Mutating a nanobody against 2'-deoxynucleoside 5'-phosphate N-hydrolase 1

The nanobody covers a surface of 2'-deoxynucleoside 5'-phosphate N-hydrolase 1 that takes in the N-terminal segment, neighbouring strands, and the helices and loops around them. All structures and outcomes here are computed, not measured, with each mutation's effect inferred from a predicted complex.

Target sequence: MKMIYMNIYIAHSTEFDYKKELYDLIRQSGFNLEHKFILPHENSDEKFSSKEFFKNGCDLVIAEISYASTGMGIELGWANMFDIPIVCIYKKGSVLSRSLEEVCGEMIEYDNDIENVINKLLVNF

Starting nanobody: QVQLVESGGGLVQVGGSLRLSCVVSGSISDRDSIGWYRQAPGKRREMVADIIPGGFILYAGSVKGRFTISRDNAKKTSYLQMNNVKPEDTGVYYCRLMRREGYWGQGTQVTVSS

In silico complex, binder last:
Amino acid sequence: MKMIYMNIYIAHSTEFDYKKELYDLIRQSGFNLEHKFILPHENSDEKFSSKEFFKNGCDLVIAEISYASTGMGIELGWANMFDIPIVCIYKKGSVLSRSLEEVCGEMIEYDNDIENVINKLLVNF
Amino acid sequence: QVQLVESGGGLVQVGGSLRLSCVVSGSISDRDSIGWYRQAPGKRREMVADIIPGGFILYAGSVKGRFTISRDNAKKTSYLQMNNVKPEDTGVYYCRLMRREGYWGQGTQVTVSS
């Protein structure tokens, strides 16, 4: 494998079943162990300190932006100011905030196969 | 070429304790991630605990409060203290060092007997 190992933060709204639609897919994927995926709500009620992580440990943010979220927006603003690459993914048909377009380095539409979209963006990154 | 050697595995009774060690053949820096993963028969390998850059410590929800990860860079060693073990903790435990590339140890078996 010639893929560079990365610490990757998964930013998302809590307004959908992110454990099923996002977390489970990542953990069951073939790429799950090729990178370190930080899933902020996976293992703790404890607040993950995303700002400090972006400052000193994060190589990439993948943001699921289909649903509005003030918390996610703040996190993406921090990542942008720290010059962390941000790749945004969204469901076909989503109505997206113009402000998010300004922080996303790349925006990728997905339909029913978010796993393949994430895999492709990681291979091409 | 980094080599990781795990030790401390074995048989432990439910509710007991076990300490795993991982010695790294090269130096470890604060820029490296070092952690412990496990694989039970028929299951995917999963993260148990990890120390990532910035000093963040991550635990799987199933072990939080029972396991403690630490590292001693001077001794080039990571430790996993396993307390109050449960049958579901049974599996092969792997040390992993992650920098630009990931390195795995060969694994050490932990078996929790009821």

Numbering is sequential along each chain, with no antibody scheme. At the start, the binder's CDR3 lies along target Y5, while its framework residues Y37, R45 and W104 gather around target L33. In CDR2, D50 forms a salt bridge with target K36, and I52 and F56 meet target F53. Each mutant is made from, and compared with, the best design so far, called the template.

What does Y59→S in CDR2 do? It is predicted to be neutral. Binder residue 59 hydrogen-bonds to target N43 through its backbone, which serine does just as tyrosine did, so the ring appears dispensable. Binder R44 loses its packing against target Q28 at no evident cost. The template stays.

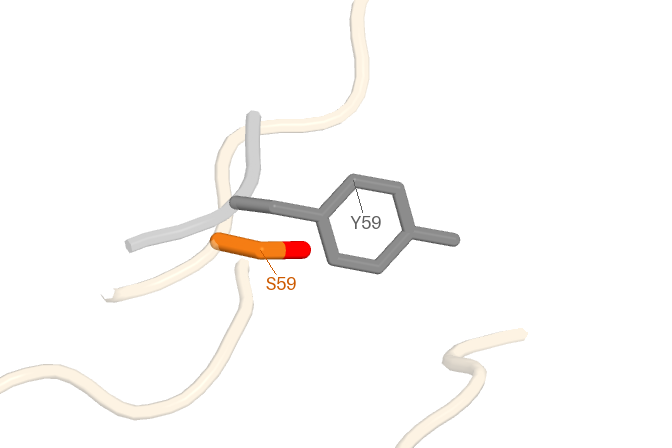
Y59→S, with the old side chain gray and the new one orange; target residues, blue in the close-ups, are too distant to be drawn here. The close-ups each come from a single predicted structure, whose polar contacts are dashed; a bond that most other predictions lack is treated as absent in the text.

How does S33→N + L58→E fare? This mutant is predicted to bind better and becomes the template. In CDR1, serine only grazed target N7, whereas the longer asparagine hydrogen-bonds to it and rests against target Y5. In CDR2, glutamate trades leucine's contact with target F48 for a salt bridge to K36, though it also sits near the like-charged target E42. The backbone bonds from binder Y59 and G61 to target N43 drop out, as does binder R45's contact with L33. The new polar pairings plausibly outweigh these losses, but neither mutation can be credited alone.

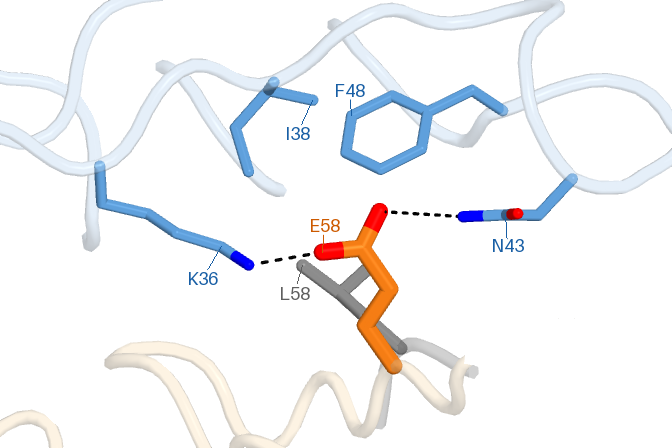
L58→E beside target K36, I38, N43 and F48.

What about F56→H + E101→H? The pair is predicted to impair binding and is dropped. In CDR2, phenylalanine lay against target E52 and F53, while the smaller, more polar histidine meets F48 instead. In CDR3, H101 still touches target K2 but lacks glutamate's complementary charge. Either change could be responsible.

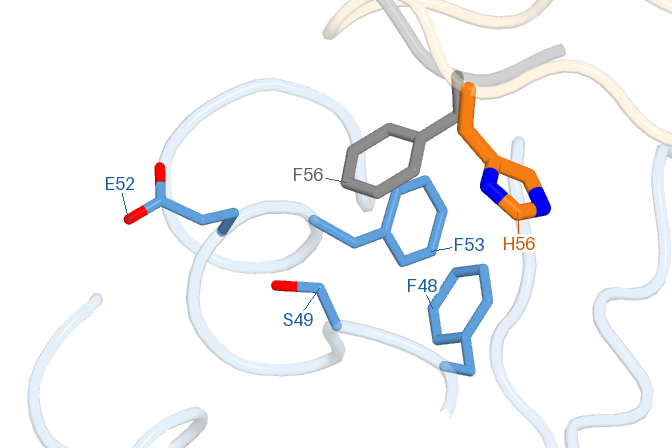
F56→H with target F48, S49, E52 and F53.

Does R31→N in CDR1 make a difference? Its predicted effect is neutral. Neither arginine nor asparagine holds a lasting contact with the target, so the lost charge probably had little to do here. The template keeps R31.

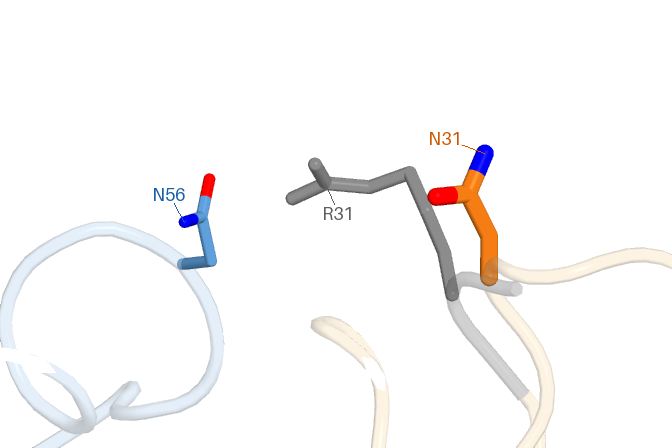
R31→N near target N56.

And a ring at the same position, R31→H? Predicted binding is again about the same, and the template is unchanged. Histidine finds no stable partner either. Elsewhere, binder R45 and W104 settle against target L33 and G61 regains its bond to target N43, so these contacts can return without a noticeable benefit.

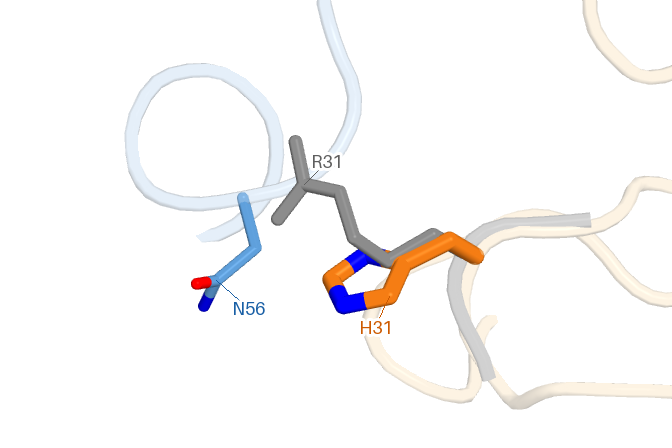
R31→H near target N56.

What happens when an acid in CDR3 is shortened, with E101→D? The mutation is predicted to be neutral and is not kept. Glutamate reached target K2, while aspartate, one carbon shorter, has no regular contact. Binder G61's bond to target N43 reappears. The contact with K2 seems to contribute little in this template.

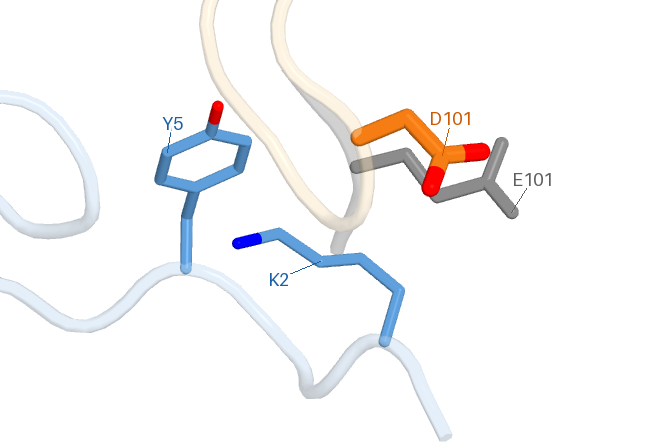
E101→D with target K2 and Y5.

How does the interface respond to E58→H? This mutant is predicted to bind about as well as the template, which retains E58. Histidine gives up the salt bridge but still leans on target K36, and it removes the negative charge near target E42. Lost attraction and relieved repulsion may cancel. In any case, this salt bridge does not look essential.

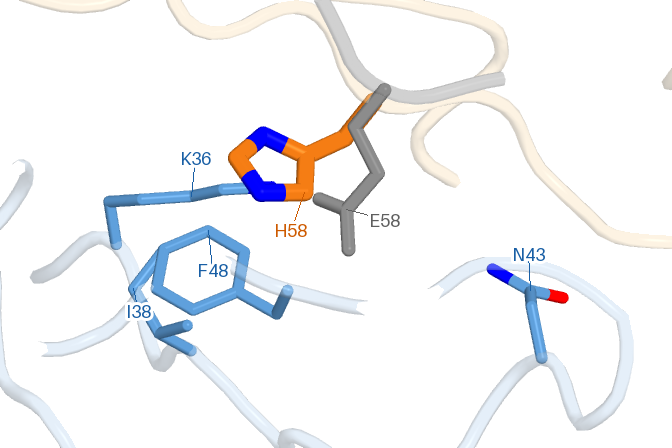
E58→H among target K36, I38, N43 and F48.

What do two aromatic residues in CDR3, R100→W + E101→Y, bring? They are predicted to be deleterious and are discarded. Tryptophan keeps the backbone-to-backbone hydrogen bond with target Y5 and adds contact with I4, while tyrosine lies against K2 as glutamate did. The contacts do not explain the decline. Bulky rings may suit this terminal segment poorly, but the two effects cannot be separated.

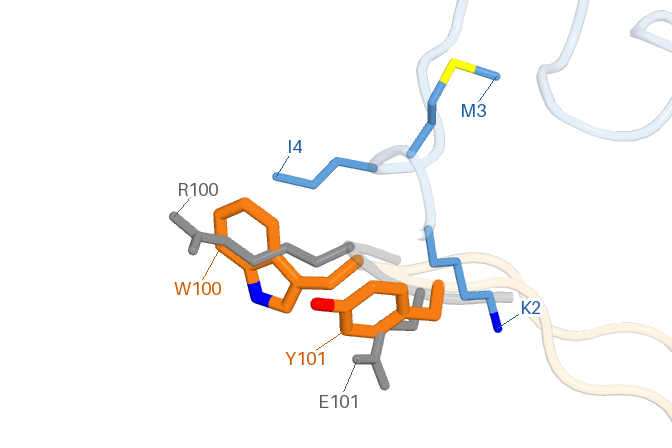
R100→W + E101→Y alongside target K2, M3 and I4.

What comes of G102→N, further along CDR3? It is predicted to improve binding, and this mutant becomes the template. Glycine made no persistent contact. Asparagine sits against target Y5 and hydrogen-bonds to the backbone of L33 and E34. Binder M98 also reaches target M6, and the R45 and G61 contacts return. A short amide is well suited to exposed backbone groups, and linking Y5 to the neighbouring helix is the likely source of the gain.

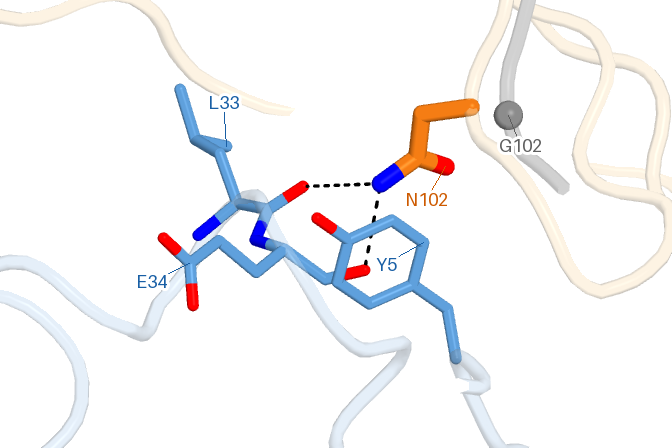
G102→N with target Y5, L33 and E34.

Does one carbon matter in CDR2, with I52→V? The mutant is predicted to bind worse, so I52 stays. Isoleucine spans target K36, I38 and F53, while valine keeps the first two and falls short of F53. Binder N102 also loses its bond to the backbone of target E34. Looser hydrophobic packing may contribute, though the cost could also arise from that more distant shift.

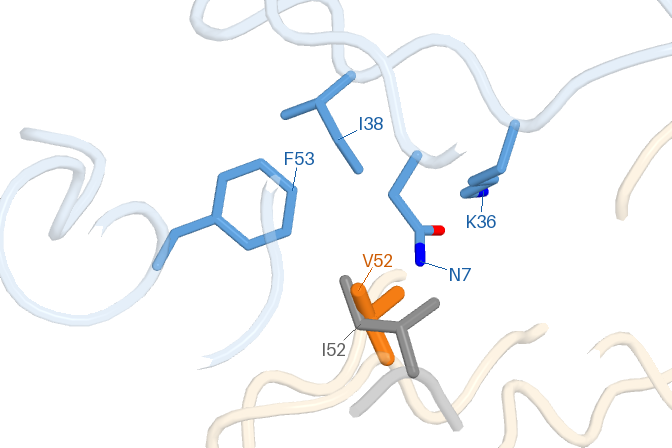
I52→V among target N7, K36, I38 and F53.

What if a side chain is removed altogether, as in R100→G? This is predicted to be beneficial and gives the new template. Arginine's contact with target I4 disappears, but the backbone hydrogen bond to Y5 survives. With no new contact to account for the gain, one possibility is that glycine lets CDR3 settle more easily against the target's backbone. Removing a positive charge near target K2 might also help. Both ideas are compatible with the earlier tryptophan mutant, which was bulky here and lacked the neighbouring acid.

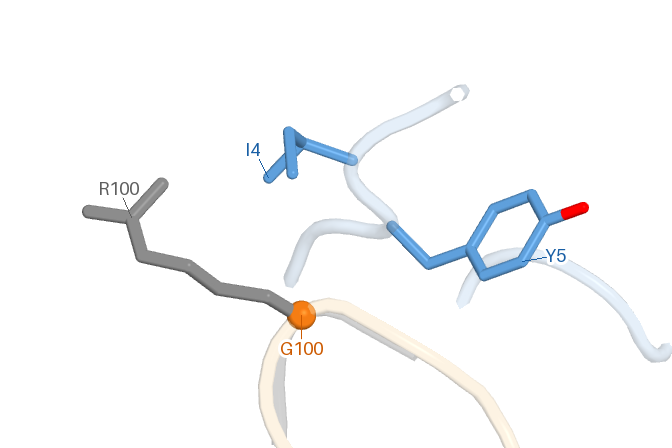
R100→G next to target I4 and Y5.

Does P53→A in CDR2 change anything? The prediction is neutral, and proline is retained. Both residues only skim target N7, N56 and G57. Binder F56 moves from target E52 and F53 over to F48, which suggests that the loop can rearrange at little cost and that F56 is not tied to one set of partners.

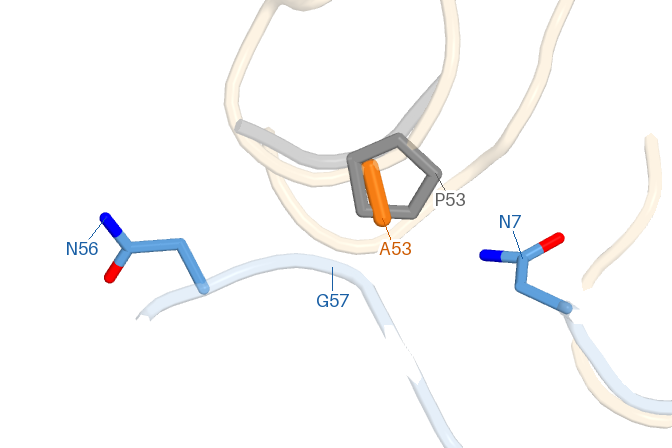
P53→A facing target N7, N56 and G57.

What does R31→K do in this template? It is predicted to leave binding essentially unchanged and is not adopted. Arginine now hydrogen-bonds to the backbone of target N56, and lysine keeps the charge but makes no dependable contact. That bond seems to be worth little, in keeping with the tolerance of asparagine and histidine here.

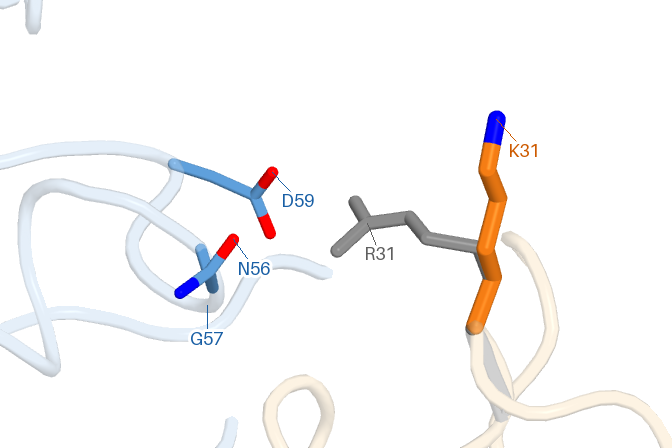
R31→K with target N56, G57 and D59.

How about an acid in CDR2, G55→E? It is predicted to be neutral, leaving the template as it is. Neither residue engages the target, so the added charge presumably faces solvent.

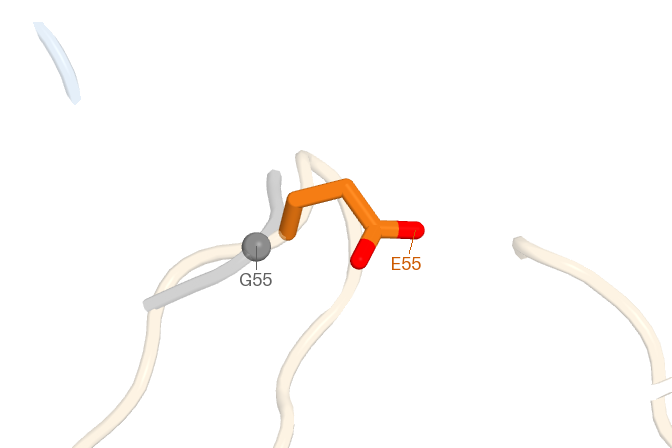
G55→E, with no target residue near enough to be drawn.

What happens when I52→V + P53→A are combined? Together they are predicted to be neutral and are not carried forward. In this template isoleucine rests on target K36, whereas valine only brushes N7, K36 and F53. Alanine keeps proline's light contacts, and binder F56 again gains target F48 while leaving E52. The cost seen earlier with valine is absent, perhaps because alanine lets the loop adjust, although the template has also acquired G100 since then.

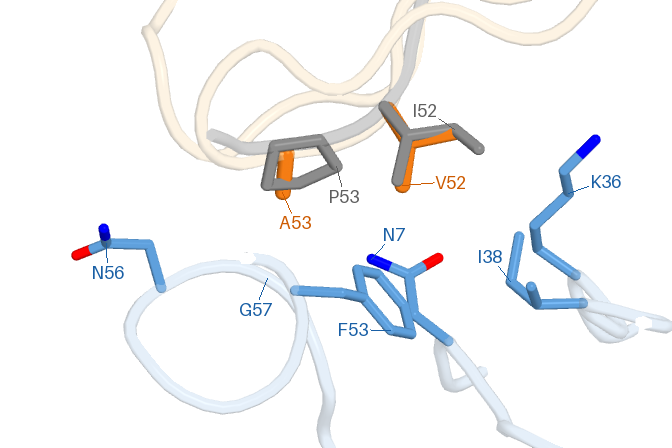
I52→V + P53→A with target N7, K36, I38, F53, N56 and G57.

And I52→V + R99→S? This combination is predicted to impair binding and is set aside. Valine now touches target F53 as well as K36, but binder F56 loses F53. In CDR3, neither arginine nor serine at 99 holds the target, although binder R96 gains a bond to the backbone of L33 and E101 gains contact with Y5. Valine's reach to F53 therefore cannot explain all its results. It may unsettle CDR2, or losing R99 may affect CDR3 indirectly.

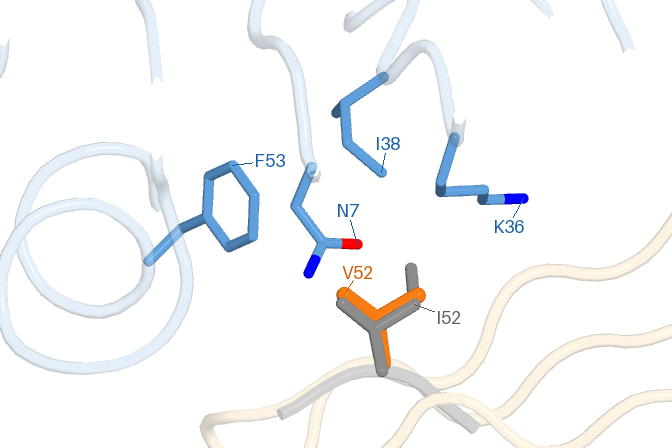
I52→V, from the mutant that also carries R99→S, with target N7, K36, I38 and F53.

The best design carries S33→N + L58→E + R100→G + G102→N. It is predicted to bind far better than the starting nanobody, and its interface is modelled with confidence.

Final nanobody: QVQLVESGGGLVQVGGSLRLSCVVSGSISDRDNIGWYRQAPGKRREMVADIIPGGFIEYAGSVKGRFTISRDNAKKTSYLQMNNVKPEDTGVYYCRLMRGENYWGQGTQVTVSS

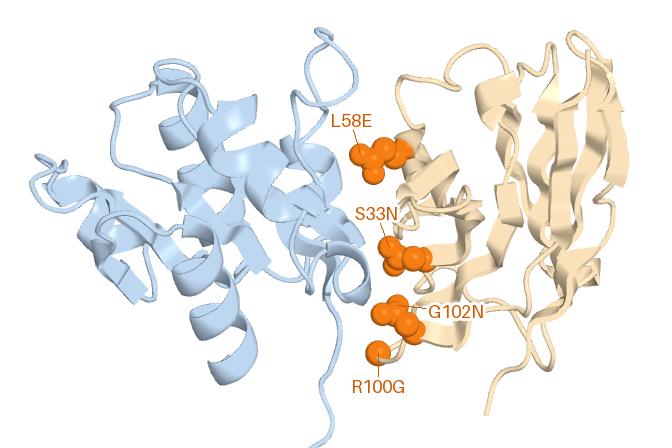
The whole final complex, with the target pale blue, the binder pale orange and the side chains that differ from the start as orange spheres.

What, then, does this target want from a binder? Along its N-terminal segment, the predictions favor a CDR3 that fits closely: glycine at 100 pairing with the backbone of target Y5, methionine at 98 against Y5, M6 and K36, and asparagine at 102 linking Y5 to the backbone of E34. Binder N33 offers an amide to target N7, though its benefit is seen only together with E58.

Target K36 is held by the binder's acidic D50 and hydrophobic I52, with either glutamate or histidine at 58. Binder F56 supplies an aromatic face near target F53, and Y37 and R45 cover target L33. Positions 31, 53, 55 and 59 accept the replacements tried, and 101 accepts either acid.

The predictions argue against paired aromatics at 100 and 101 and paired histidines at 56 and 101. Valine at 52 is also risky, being tolerated only in the mutant with alanine at 53. Overall, they favor well-placed polar groups and an uncrowded backbone pairing over added bulk.